The surface we are looking at belongs to a COX assembly mitochondrial protein from Mucoromycota. It is mostly helical, with a short stretch of loop, and it mixes hydrophobic side chains with polar and positively charged ones.

Here is the target: MGKTQQSELSNPFVNRETQQLHALTRAEEEACFKDLKQRALVKCSEAVQDFVKCSQDHNVTVVITCRGKARAMNDCLKQYTTQEELDKLKLAKIERKTEILTARART

And here is the nanobody we started from: QVQLQESGGGLVQAGGSLRLSCAASGSIDDFGFTGWYRQAPGKQREFVAISVSVVDLFAGSVKGRFTISRDNAKNTVYLQMNSLEPEDTAVYYCNVDYKDTDYWGQGTQVTVSA

Backbone model:
């Protein structure tokens, strides 16, 4: 979670992981969120395709016929769209940003 | 027991926008998934959009024009409908899967004039 207690101008109890998560710009955080969604869709592609194919049938009631497929899709996507997964993507982006900046400073 | 109330429907000219709201009442702390469906006169109810976790999927006919958003503090899901076409005219229903039970709103009329 990016939420860290900041009660003074500086707070010695802010952990390093939380500080790293705050190093991204708003645009970089949004990119992480989009990446998270895309990765979840790839991981759950079979369940997503099952629902999509079911939902395209014009002669069935989507609510009744496709409900089980919607639940299976939901169960799969929830596994890959947690805050923990998002934080992993954010930290990886911070690490790459730091590596690039460090490499540029050495040149 | 969950009760759902749609609102925000109405009459709009082609190319216009509307935002539908689906407010849930009762003690709800974890939705399974939420969806939007619509039924035009003489047709069967059809899929419009579904929100599953943080992933949103849309029917091909509305993709790129409609988006979903949420206000968890108000237990409300929104359907933002842009670039509306006469073919979007229908009664719109929200649906929530909560503890393996489907809940439905009463519907809100959306009418798009040429």
């Amino acid at each position: 979670m990016g939420k860290t207690q900041q009660s003074e101008l500086s707070n010695p109890f802010v952990n390093r992981e939380t500080q790293q998560l705050h190093a991204l710009t708003r645009a970089e955080e949004e990119a992480c969120f989009k990446d998270l969604k895309q990765r979840a869709l790839v991981k759950c592609s079979e369940a997503v395709q099952d629902f999509v194919k079911c939902s395209q049938d014009h002669n069935v009631t989507v609510v009744i016929t496709c409900r089980g497929k919607a639940r299976a899709m939901n169960d799969c996507l929830k596994q890959y769209t947690t805050q923990e997964e998002l934080d992993k993507l954010k930290l990886a982006k911070i690490e790459r940003k730091t590596e690039i900046l460090t490499a540029r400073a050495r040149t | 027991q969950v009760q759902l109330q749609e609102s925000g429907g109405g009459l709009v000219q082609a190319g216009g926008s509307l935002r539908l709201s689906c407010a849930a009442s009762g003690s709800i702390d974890d939705f399974g998934f939420t969806g939007w469906y619509r039924q035009a006169p003489g047709k069967q109810r059809e899929f419009v959009a579904i929100s599953v976790s943080v992933v949103d999927l849309f029917a091909g006919s509305v993709k790129g024009r409609f988006t979903i958003s949420r206000d968890n503090a108000k237990n409300t899901v929104y359907l933002q409908m842009n670039s509306l076409e006469p073919e979007d005219t229908a009664v719109y229903y929200c649906n929530v899967d909560y503890k393996d039970t489907d809940y439905w709103g009463q519907g809100t009329q959306v009418t798009v004039s040429a």

All structures and effects on binding were computed with a model, and none was measured. Numbering runs sequentially along each chain, not by an antibody scheme. Each design was made from the best one so far, the template. Mutated residues are always the binder's, and the residues they touch are the target's.

## Design 1

Consider Asp30Thr, Val54Pro and Thr101Ala. Val54, in CDR2, lay against the target's Phe33, Lys37 and Thr81, Thr101 grazed Arg71, and Asp30 had no regular partner. Predicted affinity fell sharply. The binder could not be placed reliably, so contacts offered no explanation, though proline may have distorted the loop.

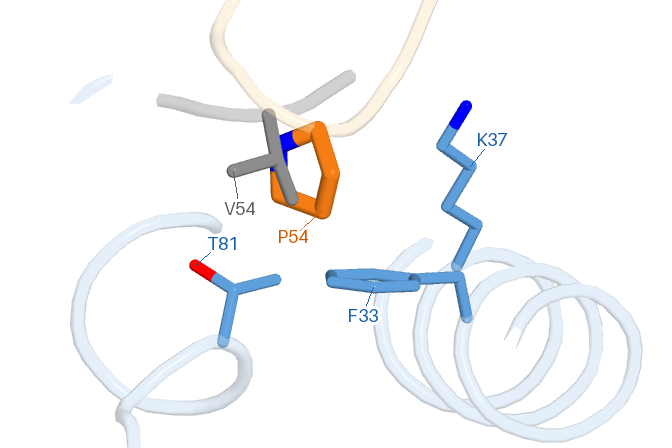
Val54Pro, with the old side chain gray, the new one orange, and target Phe33, Lys37 and Thr81 blue. Throughout, dashed lines are the polar contacts of just the one model drawn; only those that persist from model to model count as bonds in the text.

## Design 2

Val54Ile lengthened that same valine, beside the target's Phe33, Lys37 and Thr81. Carrying it, the binder was impaired in predicted binding. Isoleucine traded target Phe33 for Leu41 and Leu77, but the binder shifted and its framework lost contacts with Val62 and Phe51, perhaps outweighing the gain.

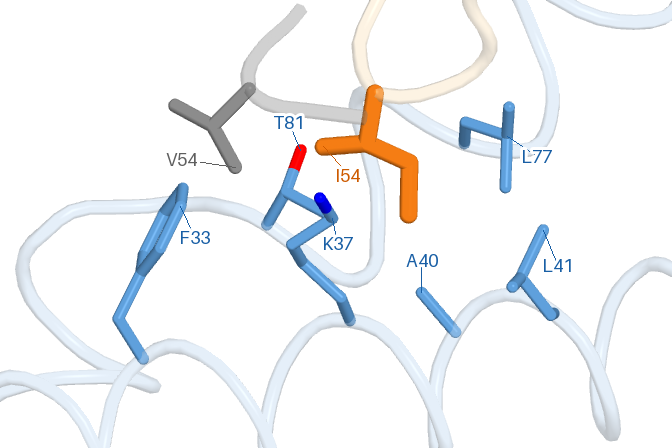
Val54Ile among target Phe33, Lys37, Leu41, Leu77 and Thr81.

## Design 3

Next came Gly32Thr, Phe33Tyr and Ser53Met. In CDR1, Gly32 brushed Lys78 and the binder's Phe33 rested on Ala70, Arg71 and Asn74; in CDR2, Ser53 hydrogen-bonded to Thr81. The predicted interface was worse than the template's. No dependable pose emerged to show why.

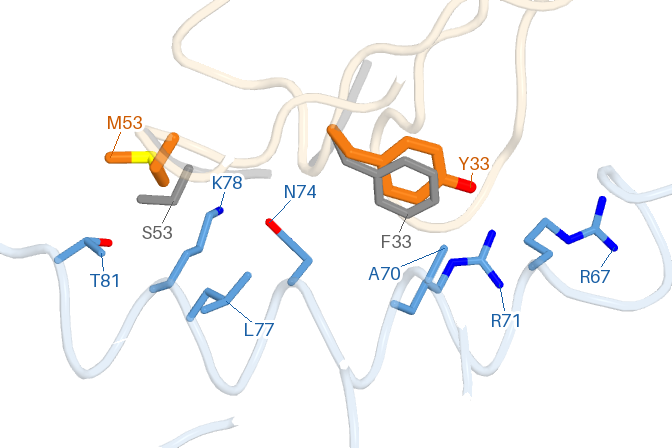
Ser53Met and Phe33Tyr laid onto the earlier pose, with target Ala70, Arg71, Asn74 and Thr81.

## Design 4

Take Ser53Phe, Val54Ile and Leu57Thr, all in CDR2. Ser53 bonded to Thr81, Val54 met the target's Phe33, Lys37 and Thr81, and Leu57 touched Met73. Predicted affinity rose, and this became the template.

In a shifted pose, Phe53 covered Leu77, Lys78 and Thr81, while Ile54 met Lys37, Leu41 and Leu77. Thr57 touched Phe51 and hydrogen-bonded to Ser55, and the binder's Phe47 gained a backbone bond with Asn59. Since Val54Ile alone had hurt, the gain probably depended on the new ring, the new hydroxyl, or both.

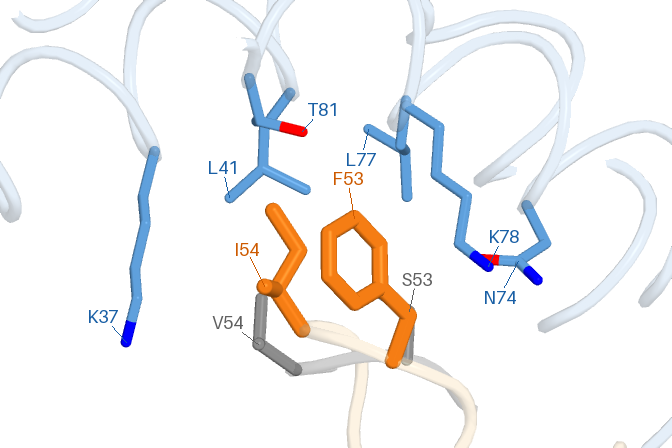
Val54Ile and Ser53Phe, the old binder laid onto the new pose, with target Lys37, Leu41, Leu77, Lys78 and Thr81.

## Design 5

Ile54Phe put a ring where isoleucine met Lys37, Leu41 and Leu77. Modelled binding was essentially unchanged, and the template stayed. Phenylalanine kept those partners and added Thr81, but the binder's Val55 lost Val48, possibly an even trade.

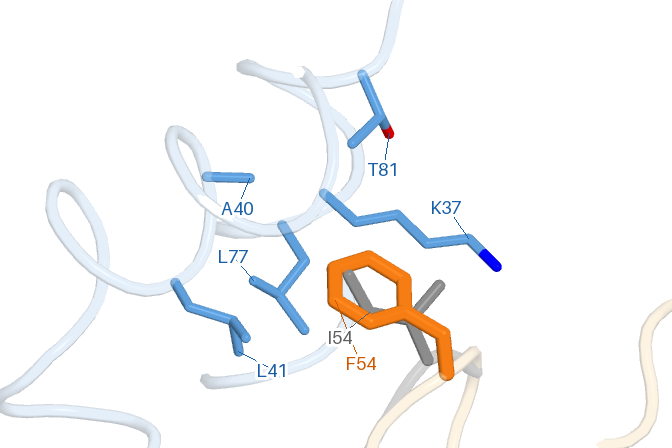
Ile54Phe beside target Lys37, Leu41, Leu77 and Thr81.

## Design 6

Gly32Leu added a side chain where the template had no lasting contact. The computed interface was better, and the mutation was carried forward. Leucine settled against Ala70, Arg71 and Asn74. It probably helped by burying more helix surface, since even an arginine offers a nonpolar stem to lean on.

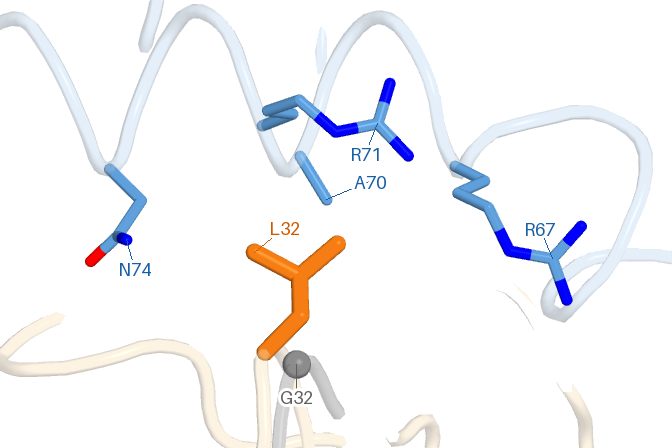
Gly32Leu with target Arg67, Ala70, Arg71 and Asn74.

## Design 7

Now consider Phe53Thr, Asp100Gln and Thr101Val. Phe53 covered Leu77, Lys78 and Thr81. In CDR3, Asp100 touched Arg67 and formed a salt bridge with Arg71, while Thr101 skimmed Arg67. Predicted affinity dropped steeply.

Thr53 kept Leu77 and hydrogen-bonded to Asn74, Gln100 merely touched Arg71, and Val101 found no stable partner. Losing the ring's coverage, the charge pair, or both could explain the drop.

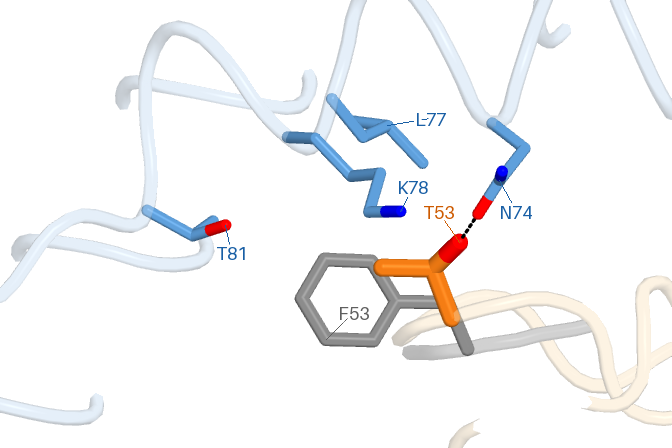
Phe53Thr near target Asn74, Leu77, Lys78 and Thr81.

## Design 8

Phe33Ile, Phe53Ile and Thr101Arg came together. The binder's Phe33 now lay on Val63, Phe53 spanned Leu77, Lys78 and Thr81, and Thr101 just reached Arg67. This binder was predicted to bind less well.

Ile33 added Ala70, Ile53 lost Thr81, and Arg101 stayed peripheral. Hydrogen bonds to the target's Gln56 also disappeared. Those losses may have mattered, as may putting a positive charge near Arg67.

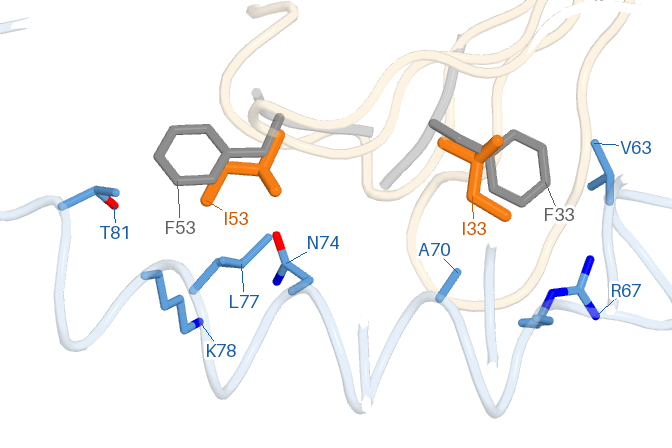
Phe53Ile and Phe33Ile with target Val63, Ala70, Leu77, Lys78 and Thr81.

## Design 9

Then came Val55Ile, Asp97Glu and Thr101Trp. Val55 sat against Val48 and Met73, and Asp97 made a salt bridge with Arg67, which Thr101 grazed. The modelled interface was worse than the template's.

Ile55 added Phe51 and Leu77, Glu97 paired with Arg71 instead, and Trp101 held nothing steadily. Elsewhere, contacts with the target's Ser55 and Val63 were lost, so the longer side chains may have disturbed the fit.

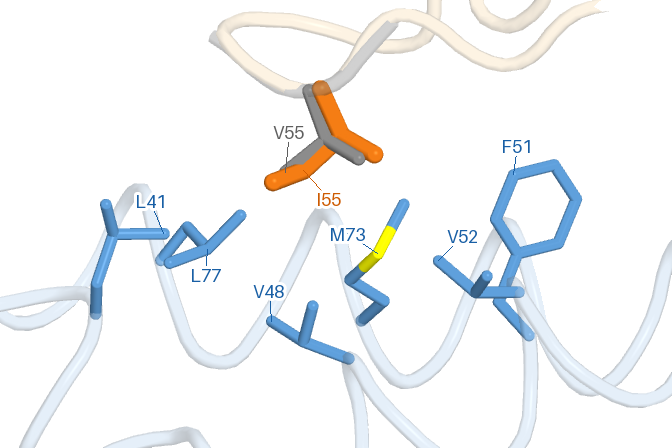
Val55Ile among target Val48, Phe51, Met73 and Leu77.

## Design 10

Take Phe33Met, Thr34Leu and Asp97Thr. The binder's Phe33 touched only Val63, Thr34 had no consistent contact, and Asp97 paired with Arg67. Predicted affinity was raised, giving us a new template.

Met33 reached Phe51, Val63, Arg67 and Ala70, while Leu34 remained unengaged. Thr97 rested on Arg67 without a salt bridge, and the binder's Asp100 gained a backbone hydrogen bond to that arginine. Flexible methionine plausibly fitted better than a rigid ring, but no design isolated it.

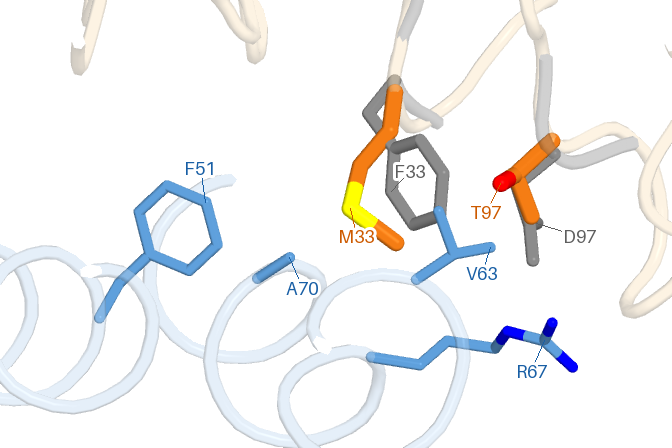
Phe33Met and Asp97Thr with target Phe51, Val63, Arg67 and Ala70.

## Design 11

Asp102Asn neutralized a CDR3 residue that touched Val63 and paired with Arg67. Predicted binding was about the same, so the template stood. Asparagine kept only Val63, suggesting that this salt bridge contributed little.

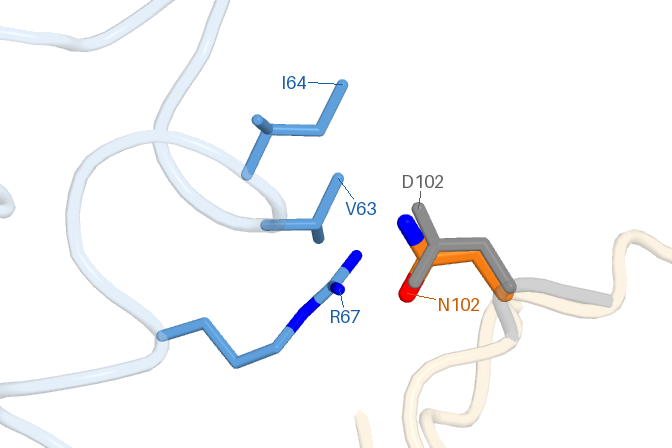
Asp102Asn near target Val63, Ile64 and Arg67.

## Design 12

Lys99Glu reversed the charge of a CDR3 residue with no persistent partner. The computed interface roughly equalled the template's, and the mutation was not kept. Glutamate found no partner either, presumably lying too far from the target's arginines.

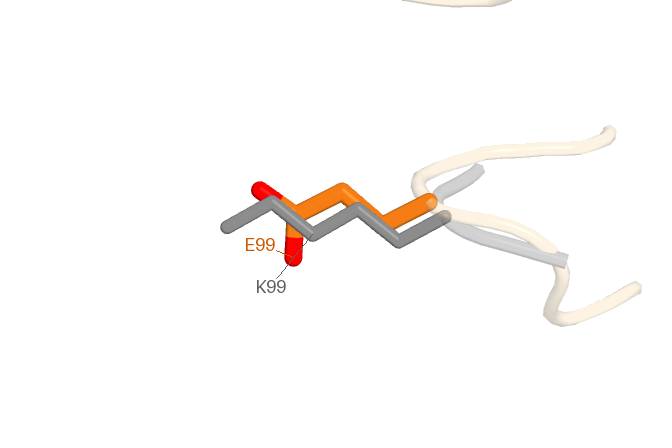
Lys99Glu, with no target residue close enough to draw.

## Design 13

Consider Phe58His, where CDR2 made a backbone hydrogen bond to Gln56. Predicted affinity hardly moved, and the template remained. Histidine preserved the bond, probably because a backbone contact asks little of the side chain.

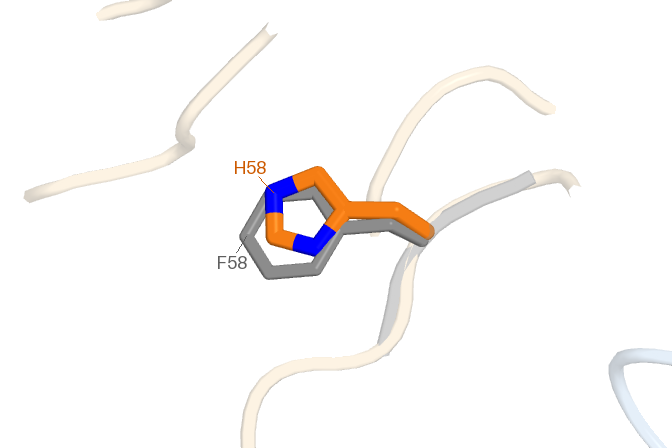
Phe58His, with no target residue within drawing distance.

## Design 14

Ile54Gly, Thr57Leu and Asn95Tyr followed. Ile54 met Lys37, Leu41 and Leu77, Thr57 touched Phe51 and bonded to Ser55 and Gln56, and Asn95 brushed Val63. The binder was severely impaired in modelled binding.

Gly54 lost its hold, Leu57 touched the target's Phe51 and Val52 without hydrogen bonds, and Tyr95 lay on Val63. The pose moved, and the binder's Leu32 lost its partners. Stripping CDR2 of packing and polar bonds together likely unsettled it.

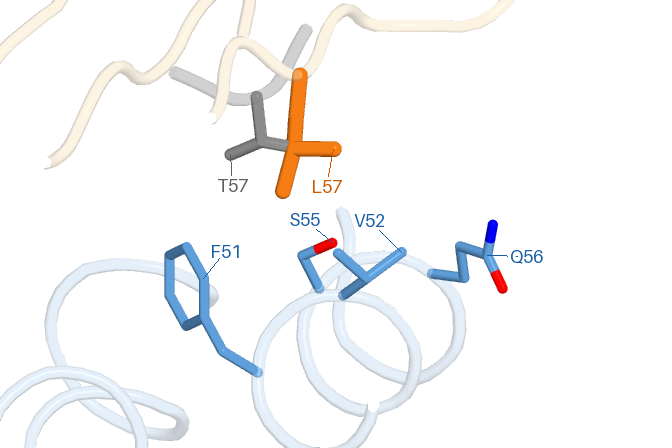
Thr57Leu with target Phe51, Val52, Ser55 and Gln56.

## Design 15

Val52Tyr enlarged a CDR2 residue tucked against Phe51, Ala70 and Met73. The predicted interface was far worse. Tyrosine lay instead on Met73, Asn74 and Leu77, hydrogen-bonding to Asn74, and the binder shifted, pulling its Leu32 off Ala70, Arg71 and Asn74. The ring was probably too large for valine's place.

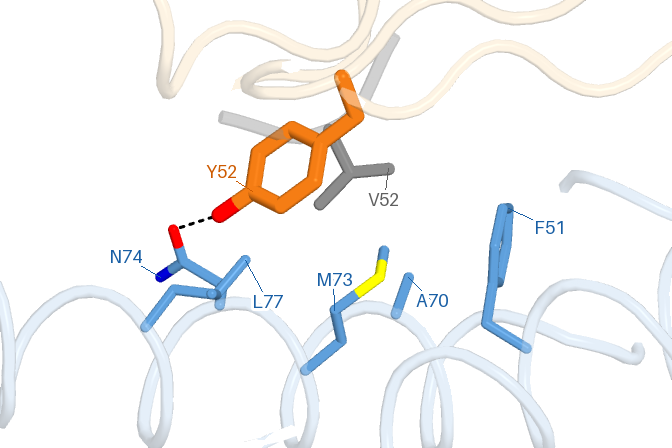
Val52Tyr among target Phe51, Ala70, Met73, Asn74 and Leu77.

## Design 16

Now take Leu32Pro, Thr57Glu and Thr97Pro. Leu32 covered Ala70, Arg71 and Asn74, Thr57 engaged Phe51, Ser55 and Gln56, and Thr97 leaned on Arg67. Predicted affinity was greatly lowered.

In an altered pose, Pro32 scarcely reached Asn74, Glu57 touched only the target's Val52, and Pro97 met Val63. The backbone bond to target Asn59 was gone. The prolines may have strained the loops, and glutamate, like leucine, failed to reproduce threonine's hydrogen bonds.

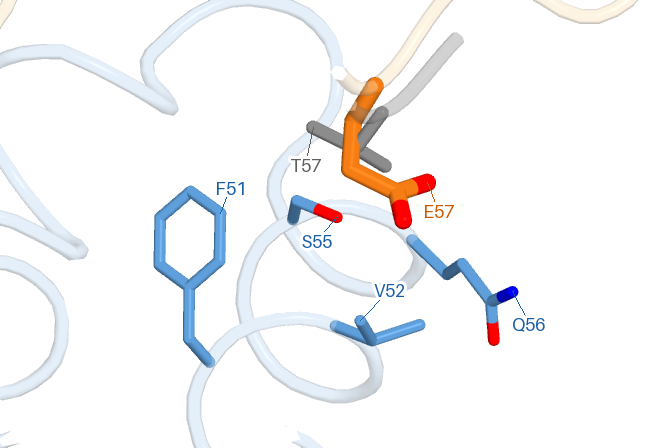
Thr57Glu with target Phe51, Val52, Ser55 and Gln56.

## Design 17

Asp102Pro replaced the aspartate that touched Val63 and paired with Arg67. Computed binding was essentially unchanged, and the template stayed. Proline rested on Val63 and Ile64, again suggesting a dispensable salt bridge.

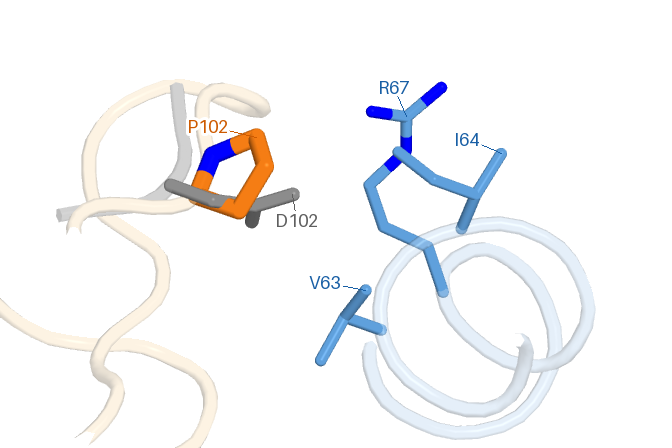
Asp102Pro beside target Val63, Ile64 and Arg67.

## What this target wants

The best overall was design 10, carrying Gly32Leu, Phe33Met, Thr34Leu, Ser53Phe, Val54Ile, Leu57Thr and Asp97Thr. Its interface was confidently modelled, and its predicted binding was far better than the starting nanobody's.

Here is its sequence: QVQLQESGGGLVQAGGSLRLSCAASGSIDDFLMLGWYRQAPGKQREFVAISVFIVDTFAGSVKGRFTISRDNAKNTVYLQMNSLEPEDTAVYYCNVTYKDTDYWGQGTQVTVSA

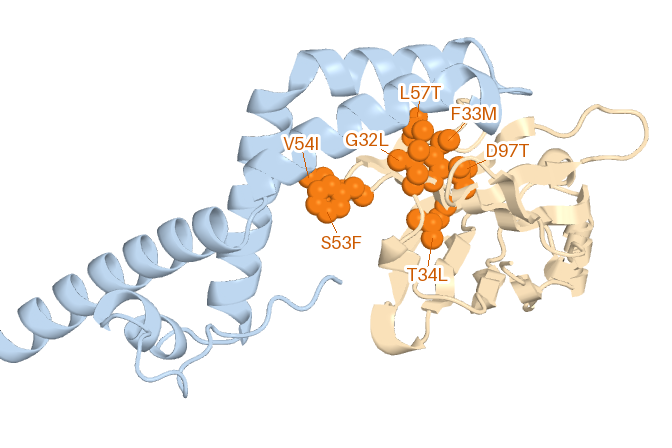
The final complex, target pale blue and binder pale orange, with side chains that differ from the start as orange spheres.

So what should you take away? The predictions favored a largely hydrophobic interface built on CDR1 and CDR2. On the binder, that meant leucine at 32 against the helix around Ala70, flexible methionine at 33 reaching Phe51, and an aromatic ring at 53 over Leu77. Position 54 accepted isoleucine or phenylalanine, while compact valines suited 52 and, less certainly, 55.

The favored polar contacts were the binder's Thr57 with Ser55 and Gln56, and its Asp100 with Arg71, although these positions, like 33 and 53, were only mutated in combination. Positions 58, 99 and 102 tolerated what was tried.

The predictions argued against bulk at 52 and, from combined mutations, against shrinking 53, putting glycine or proline at 54, and putting proline at 32 or 97. A new contact was no guarantee of progress: several designs gained one locally while losing others across the interface.